# A helical minibinder against HI_1603

The starting design is a 71-residue minibinder that lays two helices across a largely helical face of HI_1603, a UPF0111 protein from Haemophilus influenzae. All structures, and all calls on whether binding rises, falls or holds, are computed rather than measured.

Target sequence: MAMNNILGLFAHSPLKPLQKHSEKVTECSDLLIPFFQTTFSKNWEQAEEKRLEISQCEREADSLKREIRLKLPRGLFLPIDRTDLLELVTQQDKLANYAKDIAGRMIGRQFGIPEEMQEEFLHYVKRSLDAIHQAHRVIEEMDKLLETGFKGRELKLVNDMIQELDSIEDDTDQMQIKLRKMLYTIESRYNPIDVMFLYKIIEWVGVLADQAQRVGSRIELMLARS

Starting design: SESEEEDRQIDREDRELFRSADQQYEAIKGKSPEAVERLLRSVMQQLDDNFENIQRRRDDRDDREERRDRQ

Predicted complex (target, then binder):
């Protein structure tokens, strides 16, 4: 991190601490790819090591969120309300929480994704992470909105970027349907507790894209108020 | 830390949920499809409840830490 003092980050840009938090959240969720890959090889020792990396990354994001909530300067974020910014950070932080919770649940059950489903499941995780990356790009673009007073070409660009989140979430919904159909065709081979667990894992990964879309919707609302 | 202790507690709760589910399933498998269905619904509900409870506990911890830091 270029600066360890979050107050110094506020001095450089009112949005820089938010953007640093978003970067950490994205880093945390990206670890889900190597995490799930270790579960495909049934290397549960390595999977636990990756889960601990996700947990540490989540704690770092949480620490940044707490510093923002405690130290956000009053009156520095015109035209963005302080309360709106704090709520945005809270919603953004949930992505790291969910990534940690998904990995923890996988470690808790230690039942690997069936080989027939692994390629499609990894595509689904990657596409869900695309939603998080898109939300991050929106947050990074907000500096330009401050420069232009939330008007004109820059506002249209950011709104178009937010609309892309809807398209990504639609894709993940379709991938979830496909995975559920694949699981249905093979479920008789497995213990029904394991099948139920697989349906829940598919659902929980989808929560990542849903939450990223919710972050985008929060930003859209904030922009409509300014 | 308190966050690390909460993580360990959540891990213990997950292990117990699945251990209990496995024990109950072994006791009823092959005997009653209706009993298996009830067990699966119960386990699904417990997983959903735990997911929500984890978020609630996290929110509560954050609130306590913020109050302490402001004092």
């Amino acid at each position: 991190m270029a600066m360890n003092n979050i107050l110094g980050l506020f001095a450089h840009s009112p949005l820089k601490p938010l953007q640093k938090h978003s970067e950490k959240v994205t880093e945390c969720s990206d670890l889900l790819i190597p995490f799930f890959q270790t579960t495909f090889s049934k290397n549960w020792e390595q999977a636990e090591e990756k889960r601990l990396e996700i947990s540490q990354c989540e704690r770092e994001a949480d620490s940044l969120k707490r510093e923002i909530r405690l130290k956000l300067p009053r009156g520095l974020f015109l035209p963005i309300d302080r309360t709106d910014l704090l709520e945005l950070v809270t919603q953004q932080d949930k992505l790291a929480n969910y990534a940690k919770d998904i990995a923890g649940r996988m470690i808790g059950r230690q039942f690997g994704i069936p080989e027939e489903m692994q390629e499609e499941f990894l595509h689904y995780v990657k596409r869900s992470l695309d939603a998080i990356h898109q939300a991050h790009r929106v947050i990074e673009e907000m500096d330009k909105l401050l420069e232009t007073g939330f008007k004109g070409r820059e506002l249209k660009l950011v709104n178009d970027m937010i609309q892309e989140l809807d398209s990504i979430e639609d894709d993940t919904d379709q991938m979830q349907i496909k995975l559920r159909k694949m699981l249905y065709t093979i479920e008789s081979r497995y213990n029904p507790i394991d099948v139920m667990f697989l349906y829940k894992i598919i659902e929980w990964v989808g929560v990542l894209a849903d939450q990223a879309q919710r972050v985008g919707s929060r930003i859209e609302l904030m922009l409509a108020r300014s | 830390s308190e966050s690390e202790e909460e993580d360990r507690q959540i891990d213990r709760e997950d292990r117990e949920l699945f251990r209990s589910a496995d024990q109950q399933y072994e006791a009823i498998k092959g005997k009653s499809p209706e009993a298996v269905e009830r067990l699966l619904r119960s386990v699904m509900q417990q997983l959903d409840d735990n997911f929500e409870n984890i978020q609630r506990r996290r929110d509560d911890r954050d609130d306590r830490e913020e109050r302490r830091d402001r004092q």

Binder Phe18, Tyr25, Leu40, Met44, Leu47 and Phe51 cover a nonpolar patch that includes target Tyr98, Pro192, Ile193, Met196, Phe197 and Trp204. Around it, acidic binder residues pair with target arginines and lysines. Substitutions always refer to the binder, and each trial modifies the working design, the best so far.

## The central patch and its borders

Trial 1 makes D14F, replacing an aspartate that forms a salt bridge with target Arg105. The variant is predicted to be a stronger binder than the start. Phe14 lies against target Arg105, Gly108, Phe197 and Trp204, so burying nonpolar surface probably outweighs the lost charge pair. D14F is carried forward.

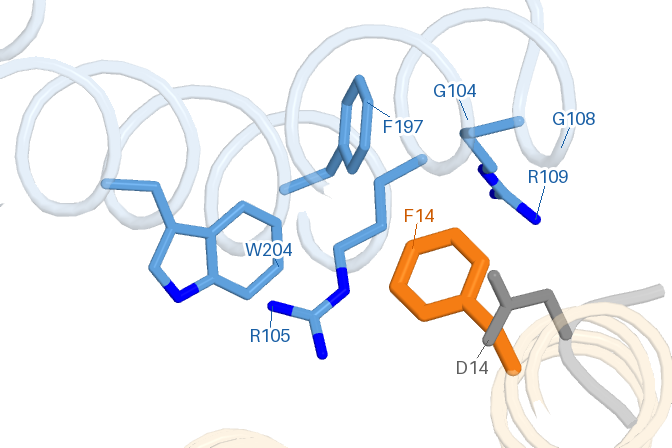
D14F near target Arg105, Phe197 and Trp204, with the old side chain gray, the new one orange and target residues blue. The close-ups each come from a single predicted structure, whose polar contacts are dashed; the text goes by what most predictions agree on, which may be fewer bonds.

Trial 2, F14D/D69R, removes that ring and an aspartate touching target Arg66 and Leu70. Relative to the working design, predicted binding deteriorates. Asp14 hardly reaches target Arg105, while binder Arg69 hydrogen-bonds to the backbone of target Arg66 but brings like charges together. Both changes may contribute.

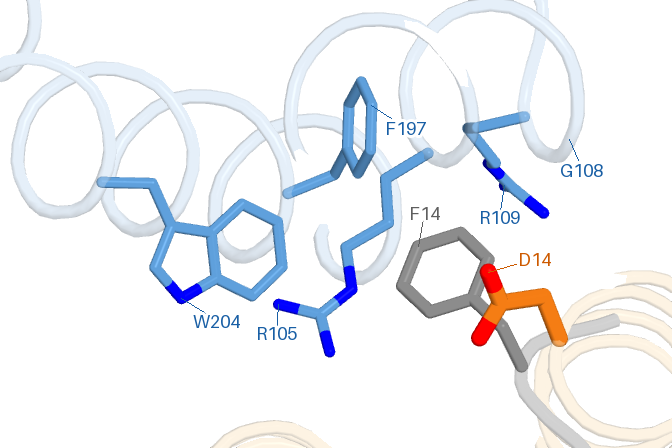
F14D with target Arg105, Phe197 and Trp204.

Trial 3, V43I/I54W, enlarges Val43, which grazes target Ile193, and Ile54, which grazes target Asp101 and Arg105. Under this pair, modelled binding is worse. Ile43 meets target Met196, but Trp54 only brushes target Arg105. The contacts offer no clear cause.

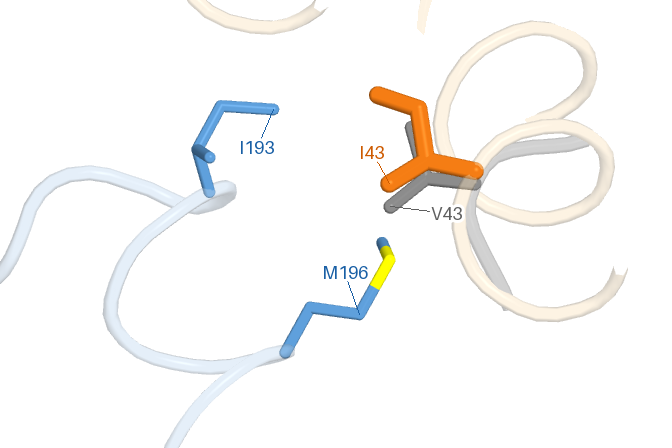
V43I beside target Ile193 and Met196.

Trial 4, D59E/D69E, lengthens two acids: Asp59 is just within reach of target Lys94, and Asp69 contacts target Arg66 and Leu70. The pair is computed to be affinity-neutral. Glu59 gains a salt bridge to target Lys94 while Glu69 loses the one to Arg66, plausibly an even trade.

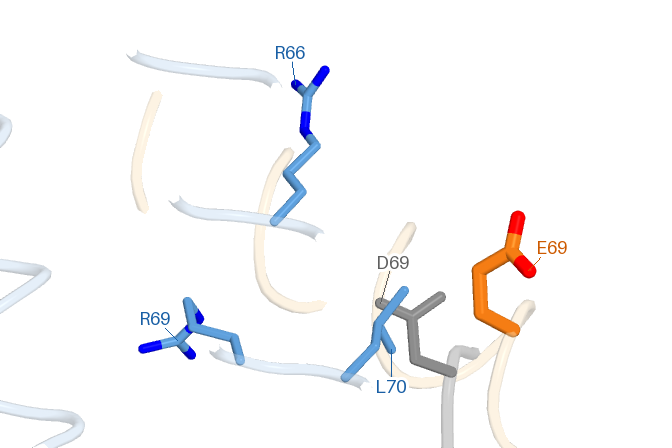
D69E with target Arg66, Arg69 and Leu70.

Trial 5, I54Y, replaces the isoleucine loosely adjoining target Asp101 and Arg105. In the prediction, it seems inconsequential for binding. Tyr54 rests against target Asp101 and hydrogen-bonds to it, perhaps only repaying the cost of displacing water.

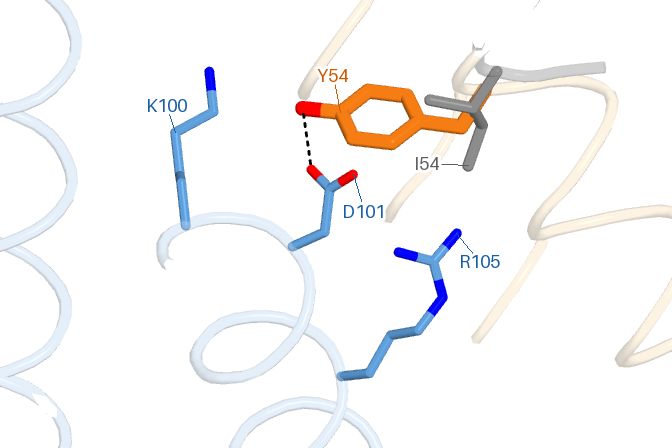
I54Y near target Lys100, Asp101 and Arg105.

Trial 6, R15M/D69L, replaces an arginine lying against target Gly108 and the aspartate at target Arg66 and Leu70. The computed binding call is unchanged. Met15 and Leu69 retain the contacts with target Gly108 and Leu70, respectively, suggesting that these two binder charges are dispensable together.

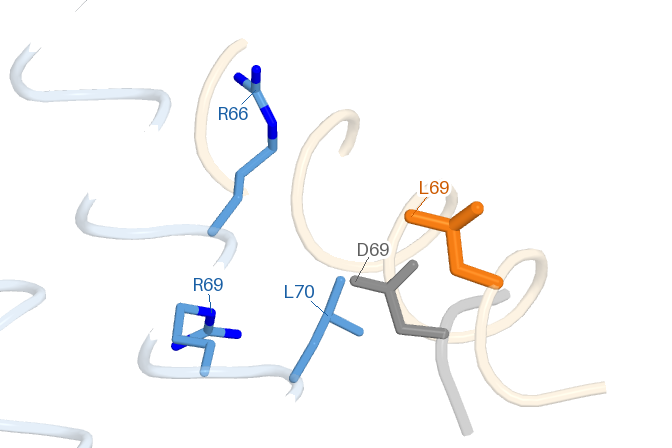
D69L with target Arg66, Arg69 and Leu70.

## Along target Pro192 to Trp204

Trial 7, F18Y/D59W, alters the ring touching target Arg109, Ile193 and Phe197, and the aspartate near target Lys94. This variant is predicted to be a slightly weaker binder. Tyr18 keeps those neighbors and hydrogen-bonds to the target backbone at Ile193 and Phe197, while Trp59 finds no lasting partner. Burying a hydroxyl may cost more than it returns, though neither substitution is isolated.

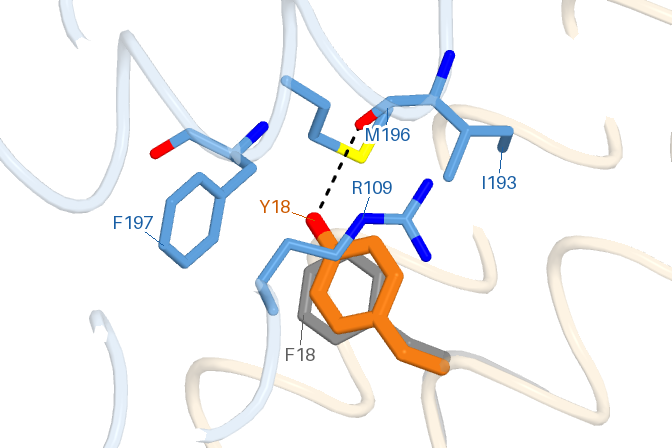
F18Y among target Arg109, Ile193 and Phe197.

Trial 8 is F14M/L40W. Phe14 contacts target Arg105, Gly108, Phe197 and Trp204, and Leu40 contacts target Pro192 and Met196. Modelled binding persists unchanged. Met14 keeps only target Arg105 and Trp204, whereas Trp40 adds target Val195 and Tyr199, so wider coverage at one site may offset a loss at the other.

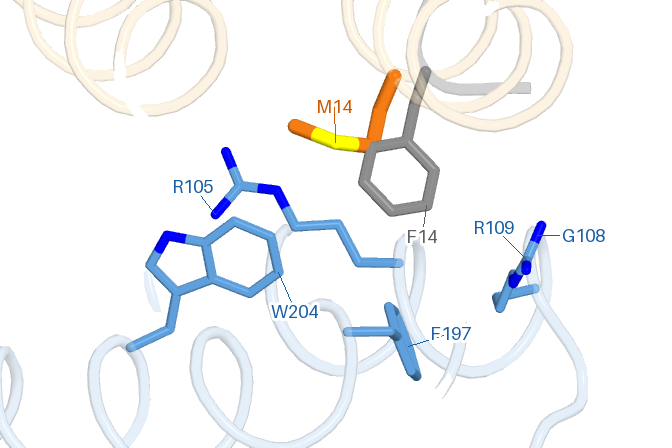
F14M with target Arg105, Phe197 and Trp204.

Trial 9, F14D/L47M, replaces the same central ring and a leucine touching target Lys200 and Trp204. Under these substitutions, predicted binding is unaffected. Asp14 regains its salt bridge to target Arg105, and Met47 extends to target Met196 and Phe197. Since phenylalanine outranks aspartate in trial 1, Met47 probably compensates by covering part of the same patch.

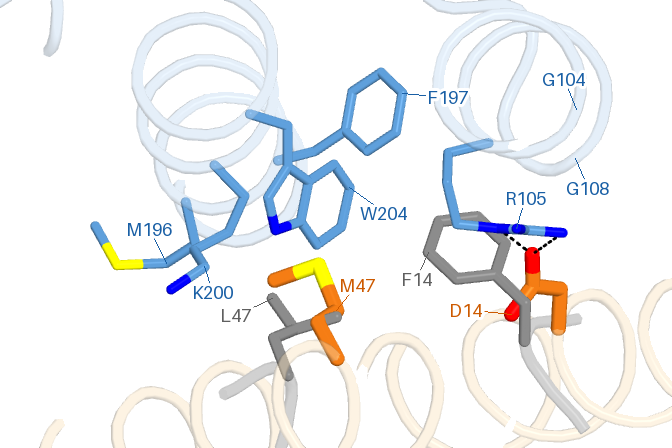
F14D/L47M with target Arg105, Met196, Phe197, Lys200 and Trp204.

Trial 10, E4Q/Y25M, changes a glutamate paired with target Arg59 and a tyrosine spanning target Asn191, Pro192 and Ile193. The predicted effect on affinity is neutral. Gln4 still touches target Arg59, and Met25 keeps only target Ile193. These edge positions appear tolerant.

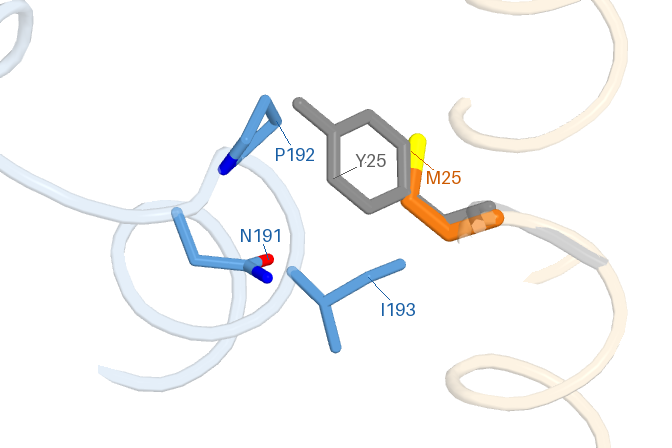
Y25M beside target Asn191, Pro192 and Ile193.

## Around target Tyr98, Asp101 and Arg105

Trial 11, A21L/F51I, changes an alanine against target Ile193 and a ring against target Tyr98, Trp204 and Val207. The pair seems to make no difference to computed binding. Leu21 only skims target Ile193, and Ile51 contacts target Arg105 and Trp204. Keeping a nonpolar group on that tryptophan may suffice.

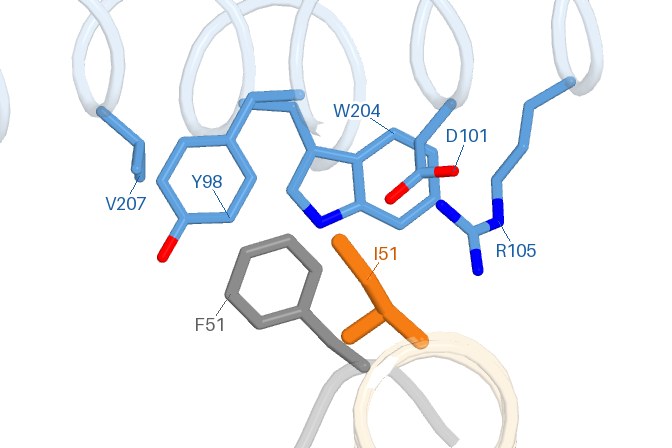
F51I among target Tyr98, Arg105, Trp204 and Val207.

Trial 12 is N50Q/R58D. Asn50 hydrogen-bonds to target Arg105, while Arg58 lies along target Asn97 and pairs with Asp101, close to Lys100. Binding is computed to weaken. Gln50 preserves its hydrogen bond, and Asp58 makes one to target Asn97, but the salt bridge is gone. The charge reversal is the likelier cause.

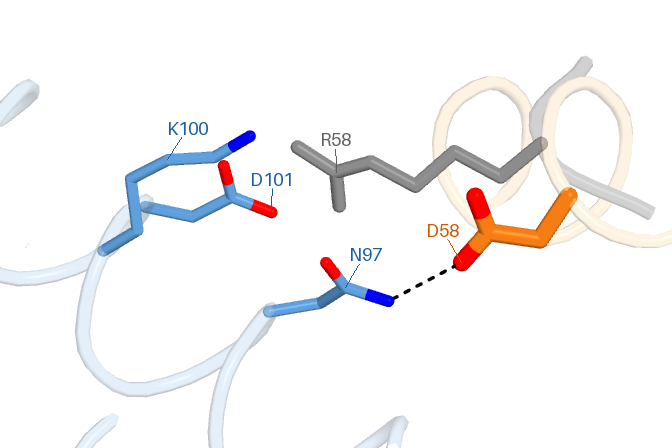
R58D near target Asn97, Lys100 and Asp101.

Trial 13, F14W/D48Y, enlarges the ring between target Arg105 and Phe197 and replaces an aspartate paired with target Lys200, near Glu203. The variant is a weaker predicted binder than the working design. Trp14 keeps the ring's contacts and adds a hydrogen bond to the target Arg105 backbone, but Tyr48 scarcely meets target Lys200. The lost polar pairing or the added bulk could be responsible.

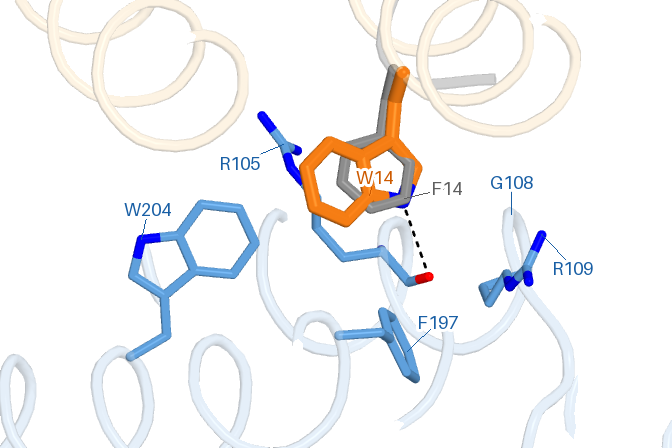
F14W with target Arg105, Gly108, Phe197 and Trp204.

## The charged flank and the aromatic center

Trial 14, F18M/E65R, replaces the ring touching target Arg109, Ile193 and Phe197, and a glutamate paired with target Arg69. Relative to the working design, predicted binding improves. Met18 retains only target Arg109, while binder Arg65 forms a salt bridge with target Asp62 and lies against target Arg66 despite their like charge. The new pairing is a plausible reason, although the substitutions are not separated. Both are carried forward.

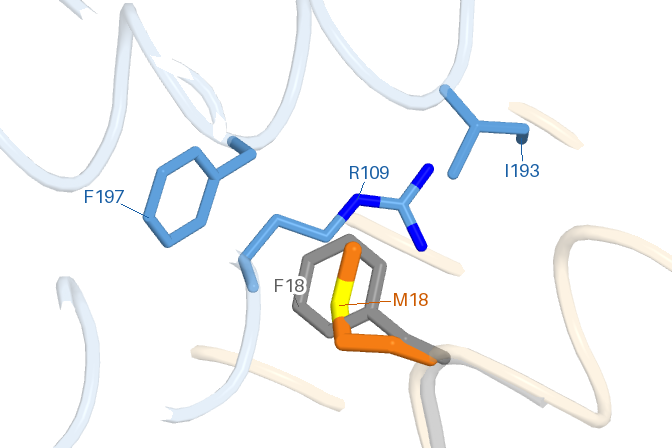
F18M beside target Arg109, Ile193 and Phe197.

Trial 15, F51W/I54T, changes the ring now on target Tyr98 and Trp204, and the isoleucine skirting target Asp101 and Arg105. With this pair, modelled binding is unaffected. Trp51 adds target Asp101 and Ile102, and Thr54 hydrogen-bonds to target Arg105. The added contacts do not explain the flat result.

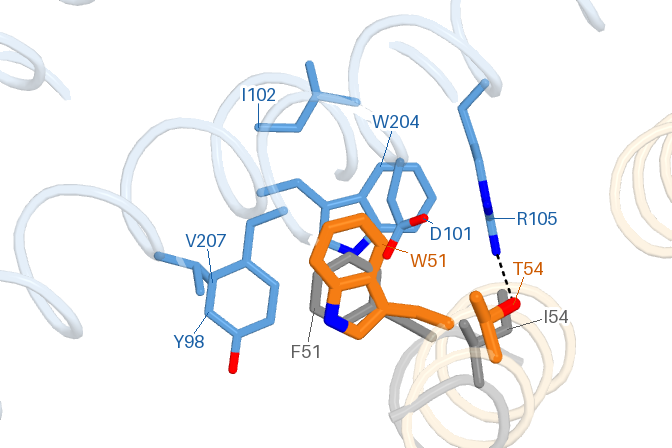
F51W/I54T with target Tyr98, Asp101, Ile102, Arg105 and Trp204.

Trial 16, D48S/F51W, changes that same ring along with the aspartate beside target Lys200 and Glu203. The pair is computed to be slightly affinity-enhancing. Ser48 hydrogen-bonds to target Lys200, and Trp51 spans target Tyr98, Asp101, Ile102, Arg105 and Trp204. Serine may relieve repulsion from target Glu203 while still engaging the lysine, which tyrosine hardly does; the tryptophan's share is uncertain. Both are carried forward.

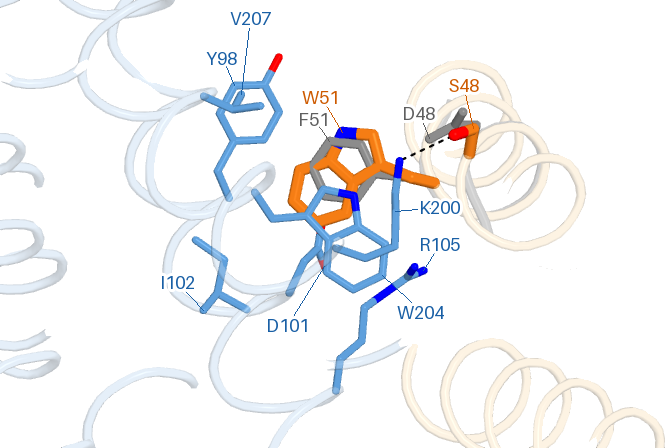
D48S/F51W with target Tyr98, Ile102, Lys200 and Trp204.

Trial 17, D59E/R65E, changes residues that now form salt bridges with target Lys94 and Asp62, respectively. The computed call is slightly weakened binding. Glu59 keeps its bridge, whereas Glu65 loses target Asp62 and only grazes target Arg66. Together with trials 4 and 14, this suggests a modest preference for arginine at binder position 65.

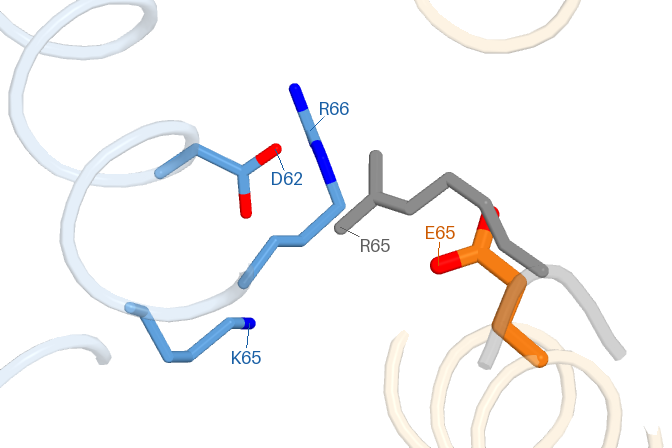
R65E near target Asp62, Lys65 and Arg66.

## The whole interface

The best design comes from trial 16 and carries D14F/F18M/D48S/F51W/E65R. Its predicted binding is far better than that of the start, and its interface is modelled with confidence.

Final design: SESEEEDRQIDREFRELMRSADQQYEAIKGKSPEAVERLLRSVMQQLSDNWENIQRRRDDRDDRRERRDRQ

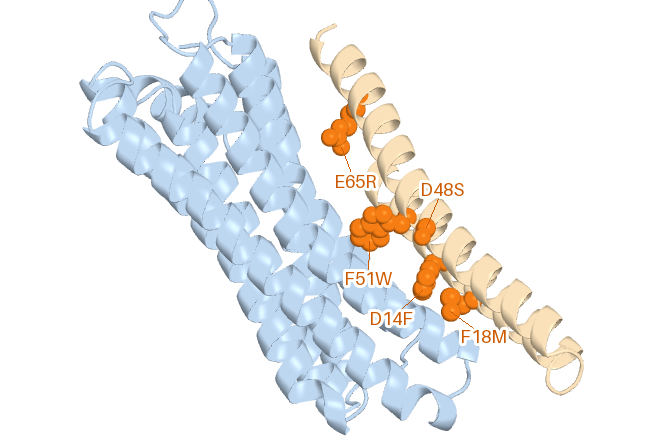
The final complex, with the target pale blue, the binder pale orange and side chains that differ from the start as orange spheres.

The predictions favor nonpolar coverage of target Phe197, Trp204 and the nearby side chain of Arg105. Phenylalanine at binder position 14 has the clearest support, though methionine at 47 may compensate for its absence. Binder Leu40, Met44 and Leu47 extend this surface. Position 51 accommodates several hydrophobic residues, and the best design has tryptophan there and methionine at 18, neither tested alone.

Around that center, the predictions favor polar residues matched to individual partners: arginine at binder position 58 for target Asp101, arginine at 65 for target Asp62, and a small, neutral serine at 48 for target Lys200. Changes to avoid are an uncompensated aspartate at binder position 14 and, on the evidence of paired substitutions, acids at 58 or 65, tyrosine at 48 and possibly tyrosine at 18. Extra bulk at binder positions 54 and 59 brings no predicted gain in the variants tried.